# Substitutions in an antibody Fv against a Rotaria SH3 domain-containing protein

The target was an SH3 domain-containing protein from Rotaria, or possibly one domain of it: MYSFIVQSLILLLTISATFQADNTVLCFQAAAILKCPSKSCSAIGYVRNEVSYPSDCFVIGKDPGFNSKYYRINLLDGGYGYVNSNYCSGNSYFC

The starting binder was an antibody Fv: VH: QVQLQQSGPRLVRPSQTLSLTCAISGDSSTSKIKLYSWIRQSPSRGLEWLGRTFLKVNLENEYAVSVKSRITVNPDTSRNQFTLQLNSVTPEDTALYYCARIKLVTDSRYFDYWGQGTLVTVSS VL: QSALTQPASVSGSPGQSITISCTGTSSDIGDNDEITWYQQHPDKAPKVLLYYVNKRPSGVSSRFSGSKSGNTASLTISGLQAEDQADYHCSSLGSMNRWVFGGGTKLTVL

Here is the predicted structure of the unmutated complex.
């Protein structure tokens, strides 16, 4: 009985930390979601301040600029968009 | 209105850890996300940004490359404060240390409120 | 060595205009609009004068103006006053979310 309860608590904590750390970014400023990872790319949507978005990885943009790190945002249609890391933060893996 | 009050030791021996605290008061903003930094100033290097942290949310810090291996900034939302820990200090770390709030504006940001500054001397 | 280059000192007489330069790379200045200027009086913390090249926060005198050409940002102070005697720092938000600063310029008003 005690062993099952302790194992269940450990599993719940591990799952919660993994989901929050691995697959989202939290945006702390409203910003454009770009079609490609460069500030010259067209906006295809927007992130909202204090809202989290699904993201599995980041890329380094091709054009030089003050900040070239972009989070790749998973779109509802199955495609991707890009948000500059000046506006969002999260657990990051290089794509 | 917003005040950043610094505290911590002013004399630190080489190889030890420099530790400073910044306490925030008078910030009545309803924002759930607050951004703060540590910045230092010395005659030889001028102003030097060290790192950024968040209060009220659990987000990753950013650190300057020059100190990334030695720095830790710890937010403490319950006390409305954040700390600086800089490990393995040398005389090159002697500087006037500031904490500052980051104000977010359209397309930009800047440090709008600063602490009073703490001159930390690293010597034997 | 500062990432941004400023003159060590400049001087001017009351009523004159002066310009302080801040030169960096295309990444730090030329292609970067997150450029900020701070004023620092002796024994005081820096205070923002301009952000985003030329925007003034509320309460900052219109005597302070900013511009950028190529890899050089400039702060212009018109109608110099004794109170303008201070150190002036430029900064930019460089690559990878890291701020860089100039070495600072001491302005003497006489």
């Amino acid at each position: 009985m005690y062993s099952f309860i302790v194992q269940s608590l450990i599993l719940l904590l591990t799952i919660s930390a993994t989901f929050q750390a691995d697959n989202t970014v939290l945006c702390f400023q409203a910003a454009a979601i770009l079609k490609c990872p460069s500030k010259s790319c067209s906006a295809i949507g927007y992130v909202r301040n204090e809202v989290s978005y699904p993201s599995d990885c980041f890329v380094i943009g091709k054009d030089p600029g003050f900040n070239s790190k972009y989070y790749r945002i998973n779109l509802l249609d199955g495609g991707y968009g890009y948000v500059n890391s000046n506006y969002c933060s999260g657990n990051s893996y290089f794509c | 209105q917003v005040q950043l009050q610094q505290s911590g030791p002013r004399l630190v021996r080489p190889s030890q850890t420099l530790s400073l605290t910044c306490a925030i008061s008078g910030d009545s903003s309803t924002s759930k996300i607050k951004l703060y930094s540590w910045i230092r100033q010395s005659p030889s290097r001028g102003l030097e940004w060290l790192g950024r942290t968040f209060l009220k949310v659990n987000l990753e810090n950013e650190y300057a490359v020059s100190v990334k291996s030695r720095i830790t900034v710890n937010p403490d939302t319950s006390r409305n404060q954040f700390t600086l820990q800089l490990n393995s200090v040398t005389p090159e770390d002697t500087a006037l240390y500031y904490c500052a709030r980051i104000k977010l504006v359209t397309d930009s940001r800047y440090f709008d409120y600063w602490g009073q500054g703490t001159l930390v001397t690293v010597s034997s | 060595q500062s990432a941004l280059t400023q003159p060590a000192s400049v001087s001017g007489s009351p009523g004159q205009s002066i310009t302080i330069s801040c030169t960096g790379t295309s990444s730090d200045i030329g292609d970067n609009d997150e450029i900020t200027w701070y004023q620092q009086h002796p024994d005081k913390a820096p205070k923002v004068l301009l952000y985003y090249v030329n925007k003034r926060p509320s309460g900052v005198s219109s005597r302070f103006s900013g511009s950028k050409s190529g890899n050089t940002a400039s702060l212009t102070i018109s109608g110099l006053q004794a109170e303008d005697q201070a150190d002036y720092h430029c900064s930019s938000l460089g690559s990878m979310n890291r701020w860089v600063f100039g070495g600072g310029t001491k302005l003497t008003v006489l």

Binder residues carry H: for the heavy chain or L: for the light chain, and target residues have no prefix. Numbering is sequential along each chain and follows no antibody scheme.

The site was made of strands and neighbouring loops. In the starting model, the heavy chain covered the hydrophobic L26 and F28 and hydrogen bonded to E50, Q29 and the backbone of N86. The light chain met K39, the region around F66 and N67, and S85. All structures and binding effects here came from prediction, so they are presumably sensible estimates, but none was measured.

## Candidate 1: L:E34G

L:E34, in CDR-L1, lay against F66, and glycine removed its side chain altogether. Predicted binding was much stronger, and this became the best design so far.

The glycine had no lasting contact with the target, but the backbones of H:S108 and L:G94 gained hydrogen bonds to Q29 and N86, respectively. L:M96 traded I60 for N67, and L:N97 lost a bond to S85. A carboxylate is a poor partner for a phenyl ring, and removing it probably let the surrounding loops settle better.

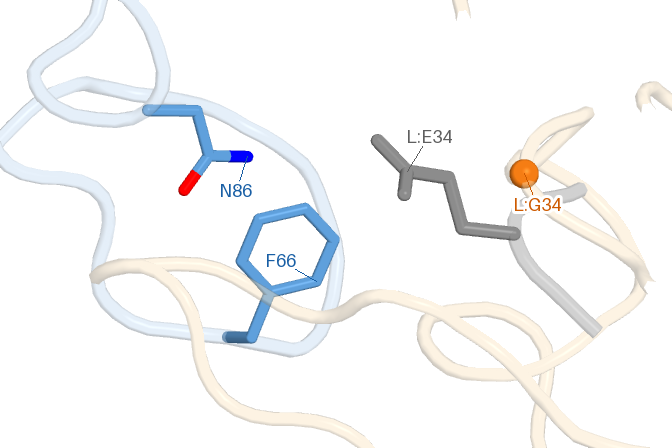
L:E34G near F66 and N86, with the old side chain in gray, the new residue in orange and target residues in blue. Each close-up shows one of several predicted models, with close polar atoms joined by dashes; the text counts only contacts that most of the models share.

## Candidate 2: L:S95Y

Tyrosine replaced L:S95, a CDR-L3 serine that touched F66 and S68 and hydrogen bonded to the N67 backbone. The candidate was predicted to bind worse than the L:E34G design and was dropped.

The tyrosine bonded to K39 and lay against K39, D63 and N84. In this setting, those contacts apparently did not repay the loss of the serine's hold on the F66 loop.

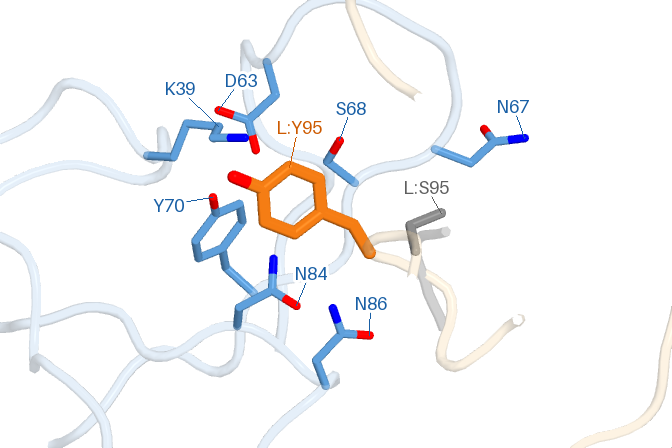
L:S95Y with K39, D63, N67, S68 and N84.

## Candidate 3: H:R109Q

H:R109, in CDR-H3, hydrogen bonded to Q29 and the backbone of N86. With glutamine in its place, computed binding went down.

Glutamine kept both partners, although L:M96 left N67 and L:N97 lost its bond to the S85 backbone. Arginine's length or charge may have contributed something beyond the bonds themselves.

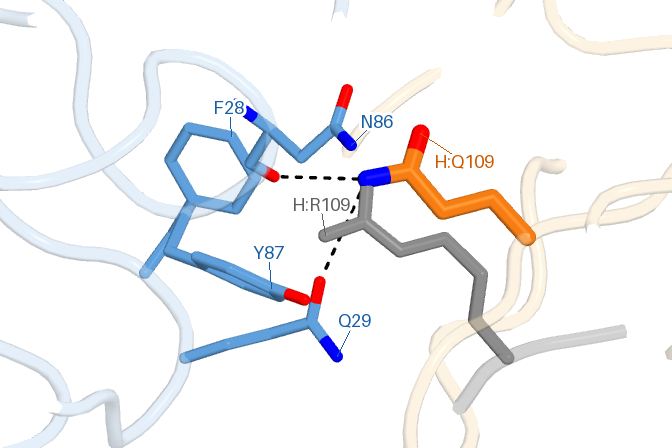
H:R109Q with F28, Q29, N86 and Y87.

## Candidate 4: L:N32Q

L:N32, in CDR-L1, only grazed K39, and glutamine lengthened it by a methylene. This candidate came out far behind in the prediction.

The glutamine brushed F66, N86 and Y87. H:F54 gained contact with S89, but the backbone bonds from L:D31 to K39 and from L:G94 to N86 disappeared, as did the contact of L:M96 with N67. The extra length seems to have unseated the light-chain loops.

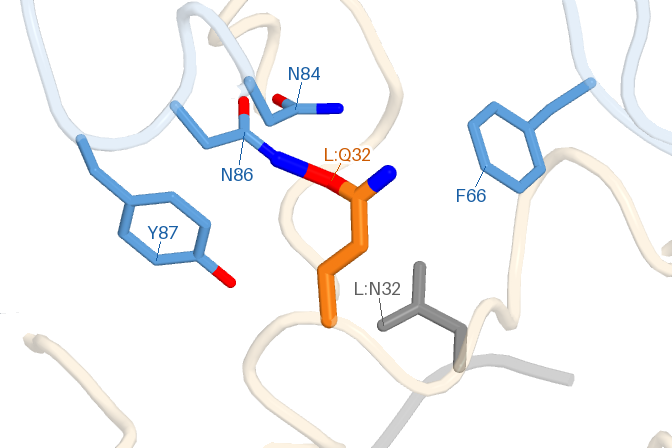
L:N32Q near F66, N84, N86 and Y87, with the previous binder superimposed on the new pose.

## Candidate 5: L:M96E

L:M96, in CDR-L3, rested against N67 and K69 while its backbone bonded to N86. Glutamate here was predicted to be strongly deleterious.

Although K69 might have offered a salt bridge, the glutamate made no persistent contact with the target. The cost of stripping water from a carboxylate may have kept it out of the interface.

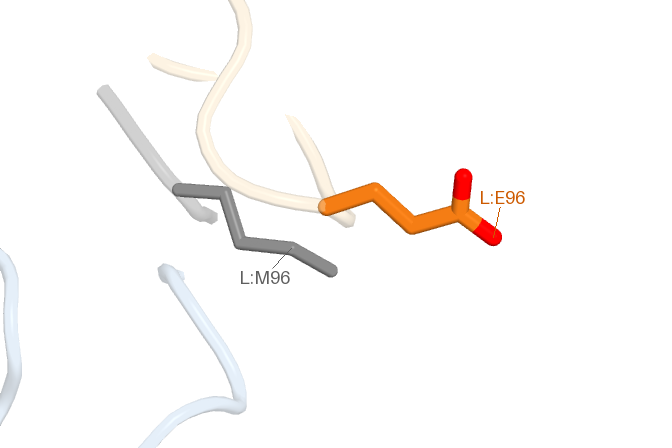
L:M96E, with the previous binder superimposed on the new pose and no target residue near enough to draw.

## Candidate 6: H:K32I

H:K32, in CDR-H1, lay alongside E50 and bonded to it through the backbone. Substituting isoleucine made predicted binding much weaker.

The E50 contacts survived, but H:I33 lost L26, L:G94 lost its bond to N86, and L:M96 lost N67. Removing a positive charge beside E50 was a plausible cost, and a beta-branched residue may also have altered the loop's shape.

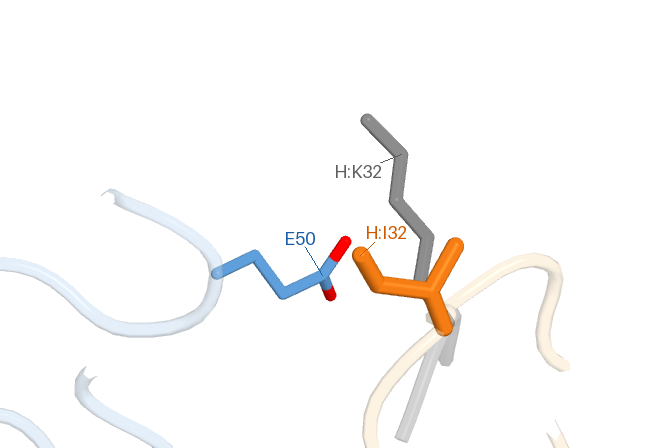
H:K32I beside E50.

## Candidate 7: L:S27T

L:S27, in CDR-L1, touched F66, and threonine added a methyl group to it. The substitution was predicted to be deleterious.

Threonine contacted G65 and F66 and hydrogen bonded to their backbones, while L:M96 lost N67. The local gains did not explain the result, a reminder that a busier interface need not be a better one.

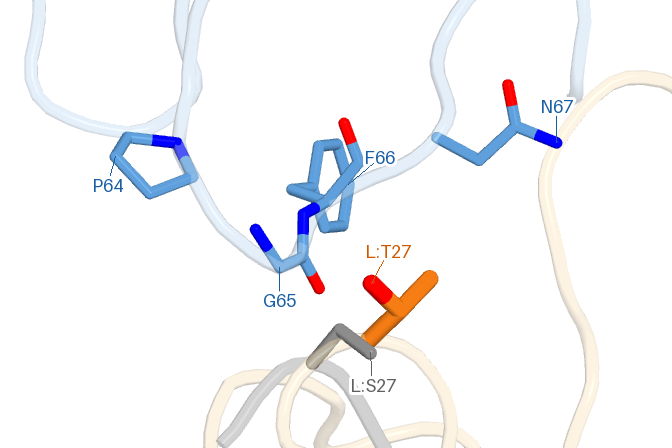
L:S27T with P64, G65, F66 and N67.

## Candidate 8: L:M96A

Alanine cut back the L:M96 side chain that had reached N67 and K69. Computed binding fell sharply.

The backbone bond to N86 remained, but the side-chain contacts went, and neighbouring L:N97 lost both its bond to the S85 backbone and its packing against N86. A methyl group was probably too little to support this part of CDR-L3.

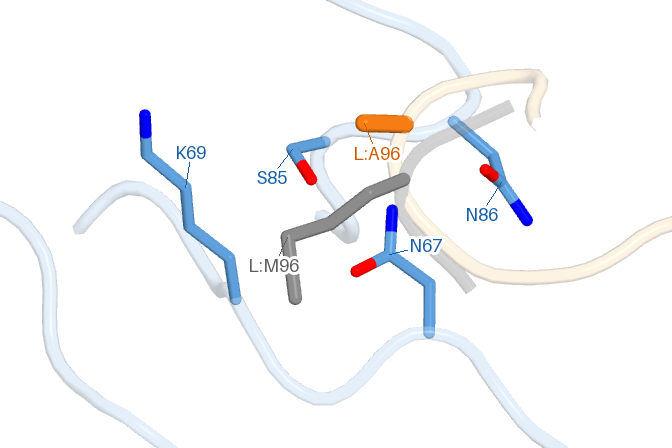
L:M96A with N67, K69, S85 and N86.

## Candidate 9: L:G94W

Tryptophan replaced L:G94, whose backbone bonded to N86 from CDR-L3. The result came out behind the best design so far in the prediction.

The binder shifted on the target, and the indole found no stable partner. L:S95 picked up N67 and L:M96 moved from N67 to N86, but the backbone bonds from L:G94, H:S108 and L:D31 were lost. The loop probably needed glycine's small size or conformational freedom.

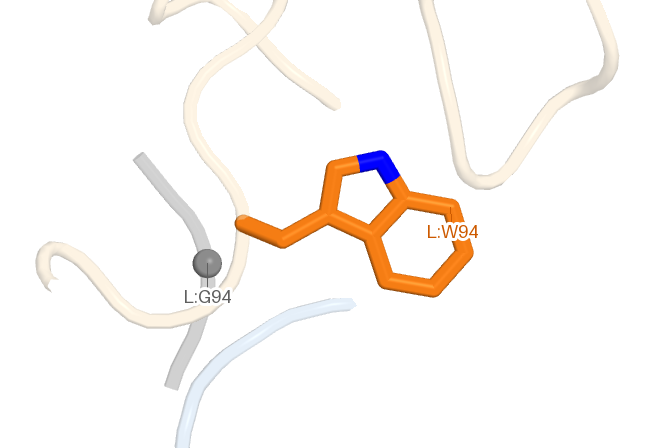
L:G94W, with no target residue near enough to draw.

## Candidate 10: H:L59W

H:L59, in CDR-H2, sat against L26 and S89. With tryptophan there, the Fv was predicted to bind far worse.

The complex could not be placed reliably, so its individual contacts were not worth interpreting. The indole may simply have been too large for the space leucine occupied.

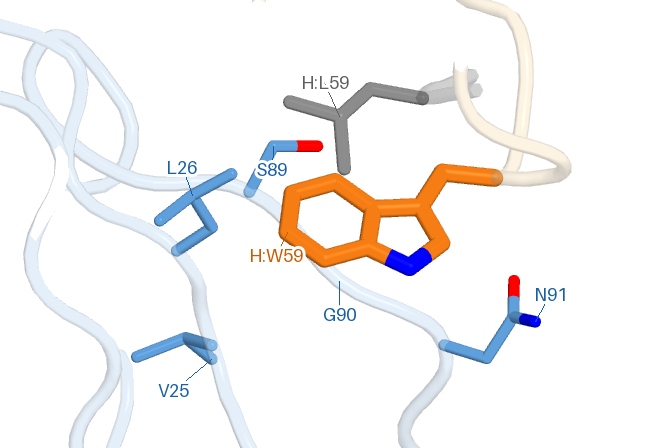
H:L59W with V25, L26, S89, G90 and N91.

## Candidate 11: L:M96N

Asparagine put a short, neutral amide in place of L:M96, which touched N67 and K69 and made a backbone bond to N86. Computed binding went up, and L:E34G/L:M96N became the best design so far.

The asparagine gave up those partners and lay against F66. Next door, L:S95 gained side-chain hydrogen bonds to D63 and S68 and a backbone bond to N84. Since glutamate and alanine had both fared badly, losing methionine was not enough. More likely, a compact neutral amide supported a different arrangement of the loop.

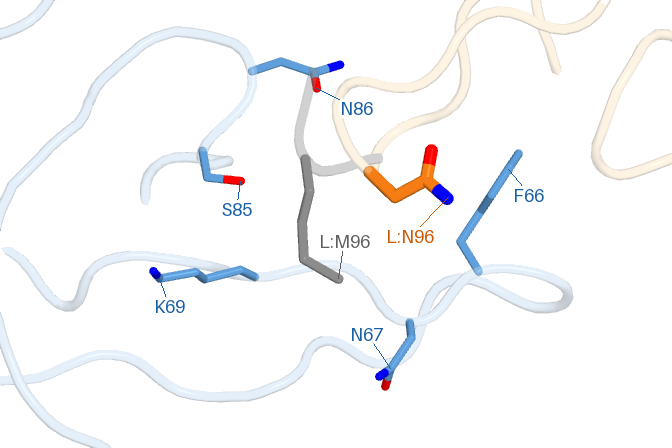
L:M96N with F66, N67, K69, S85 and N86.

## Candidate 12: H:K32R

Arginine preserved the positive charge of H:K32, which lay against E50 and made a backbone bond to it. Predicted binding was weaker than for L:E34G/L:M96N.

The backbone bond held, but the packing against E50 was lost. Taken with the larger penalty for isoleucine, this suggested that both the charge and the slender shape of lysine mattered.

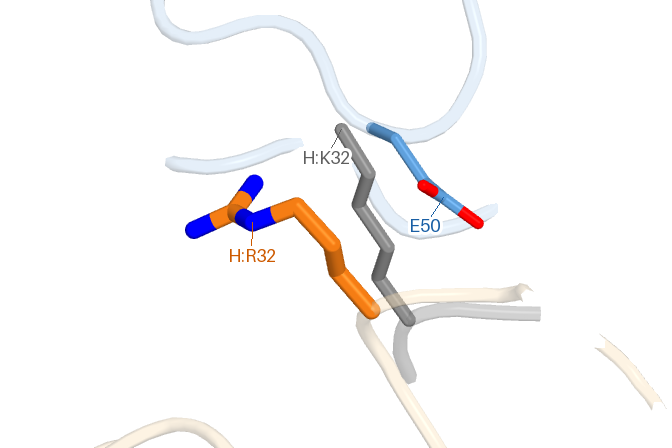
H:K32R beside E50.

## Candidate 13: H:S108G

H:S108, in CDR-H3, bonded to Q29 through its backbone. Changing it to glycine was predicted to be highly deleterious.

Glycine only skimmed Q29. H:L104 gained F28, L:S27 gained G65 and L:S95 bonded to the N67 backbone, but L:G94 lost its bond to N86 and L:S95 its side-chain bonds to D63 and S68. Even a backbone contact can depend on the side chain, and glycine probably left CDR-H3 too mobile.

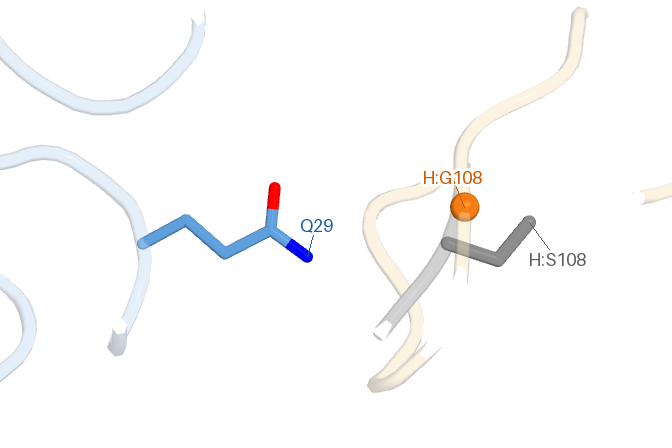
H:S108G beside Q29.

## Candidate 14: H:L59F

In the best design so far, H:L59 touched only S89. Replacing it with phenylalanine sent computed binding steeply down.

The ring reached both L26 and S89, while H:V57 lost its own contact with L26. Together with the tryptophan result, this pointed to a spot where an aromatic ring crowded its neighbours.

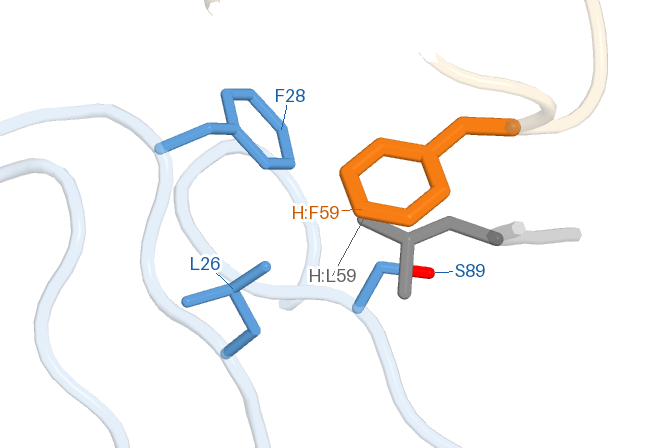
H:L59F with L26, F28 and S89.

## Candidate 15: L:S95Y

Tyrosine again replaced L:S95, which now sat beside L:N96 and bonded to D63 and S68 through its side chain and to S68 and N84 through its backbone. The candidate came out ahead in the prediction, and the substitution was carried forward.

The tyrosine hydrogen bonded to K39, lay against K39 and F66, and kept the backbone bond to N84. L:S27 gained G65, while L:N97 lost a bond to N86. Only L:M96N distinguished this design from candidate 2, so the neighbour determined whether tyrosine helped. It presumably positioned the loop so that the ring could reach K39 and F66 together.

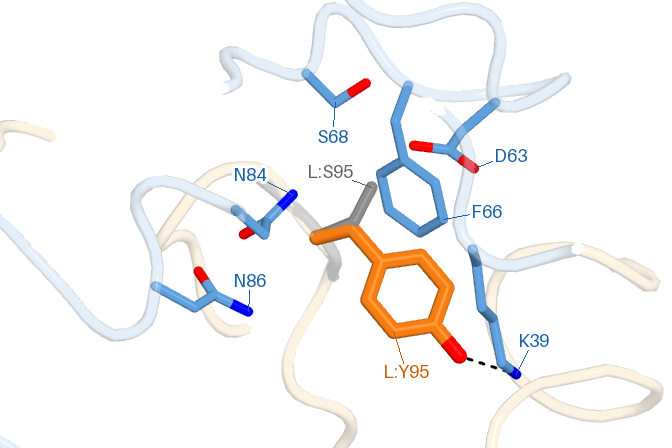
L:S95Y with K39, D63, F66, S68 and N84.

## Candidate 16: H:V105P

Proline replaced H:V105, another CDR-H3 residue whose backbone bonded to Q29. Against the design carrying L:S95Y, predicted binding was far weaker.

Proline made no lasting target contact. L:Y95 lost its bond to K39 and L:N96 left F66, although H:R109 gained packing against N86 and L:Y95 against N84. Proline lacks an amide hydrogen and restricts the backbone, and either property could have broken the bond to Q29.

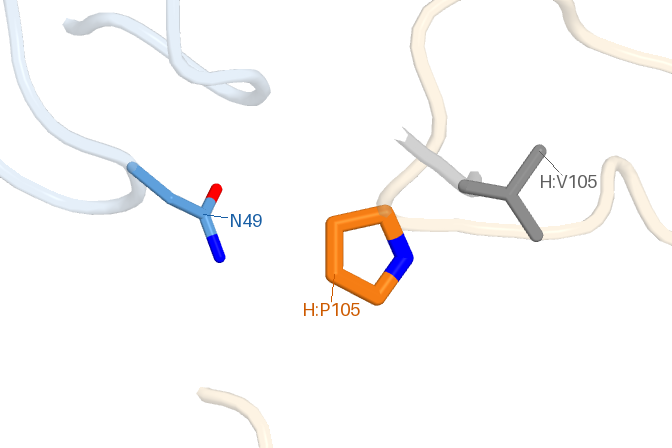
H:V105P near N49.

## Candidate 17: H:I33Y

H:I33, in CDR-H1, nestled against L26, F28 and E50. The tyrosine variant was predicted to bind much worse.

Tyrosine touched the same residues, but H:K32 lost its hold on E50 and H:V57 lost L26. As at H:L59, the larger ring seems to have kept its own contacts at its neighbours' expense.

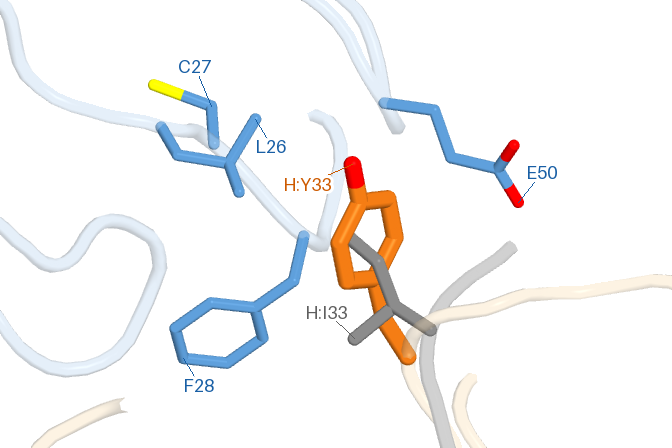
H:I33Y with L26, C27, F28 and E50.

## Candidate 18: L:D31R

Arginine reversed the charge of L:D31, a CDR-L1 residue whose backbone bonded to K39. The substitution was predicted to be roughly neutral and was not kept.

The K39 bond persisted, and arginine added a bond to the P64 backbone, while L:N96 lost F66. Gain and loss may have cancelled, and the K39 interaction apparently did not need an acidic side chain.

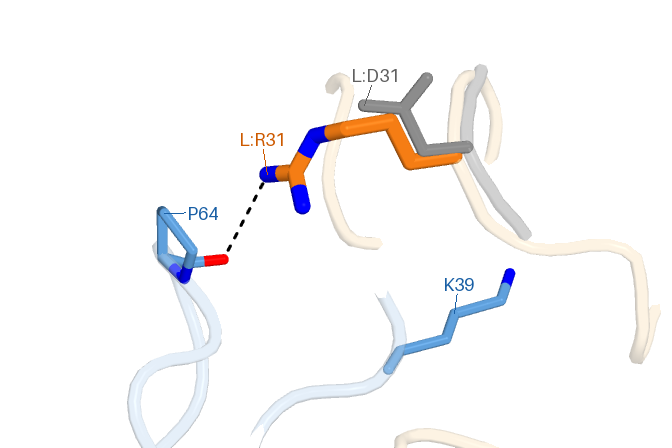
L:D31R with K39 and P64.

## The final design: L:E34G/L:S95Y/L:M96N

Candidate 15 was the best overall. It was predicted to bind far better than the starting Fv, and its interface was modelled with confidence.

Its sequence was: VH: QVQLQQSGPRLVRPSQTLSLTCAISGDSSTSKIKLYSWIRQSPSRGLEWLGRTFLKVNLENEYAVSVKSRITVNPDTSRNQFTLQLNSVTPEDTALYYCARIKLVTDSRYFDYWGQGTLVTVSS VL: QSALTQPASVSGSPGQSITISCTGTSSDIGDNDGITWYQQHPDKAPKVLLYYVNKRPSGVSSRFSGSKSGNTASLTISGLQAEDQADYHCSSLGYNNRWVFGGGTKLTVL

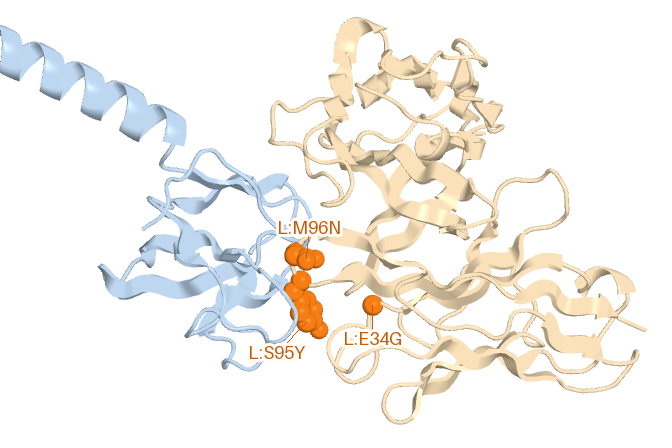
The final complex, with the target in pale blue, the binder in pale orange and the side chains that differ from the start as orange spheres.

## What this target wants from a binder

On the heavy chain, the predictions favored what was already there. The L26 and F28 patch was covered by H:I33, H:L35, H:F54, H:V57 and H:L59, with aliphatic side chains preferred to aromatic ones at H:33 and H:59. E50 was held by H:S31 and H:K32, where lysine outdid both arginine and isoleucine. Q29 took backbone bonds from H:V105 and H:S108, and arginine was favored over glutamine at H:109, bridging Q29 and N86.

On the light chain, the predictions favored glycine over the glutamate that faced F66 at L:34, a neutral amide at L:96, and tyrosine at L:95 reaching K39 and F66. The tyrosine helped only once L:N96 was present, so a rejected substitution can deserve another look after its neighbour changes. The smaller residue was preferred at L:S27, L:N32 and L:G94, whereas L:31 tolerated either charge.

The changes to avoid, by these predictions, were added bulk around L26 and F28, proline or glycine where the CDR-H3 backbone met Q29, a longer side chain at L:32, and glutamate or alanine at L:96.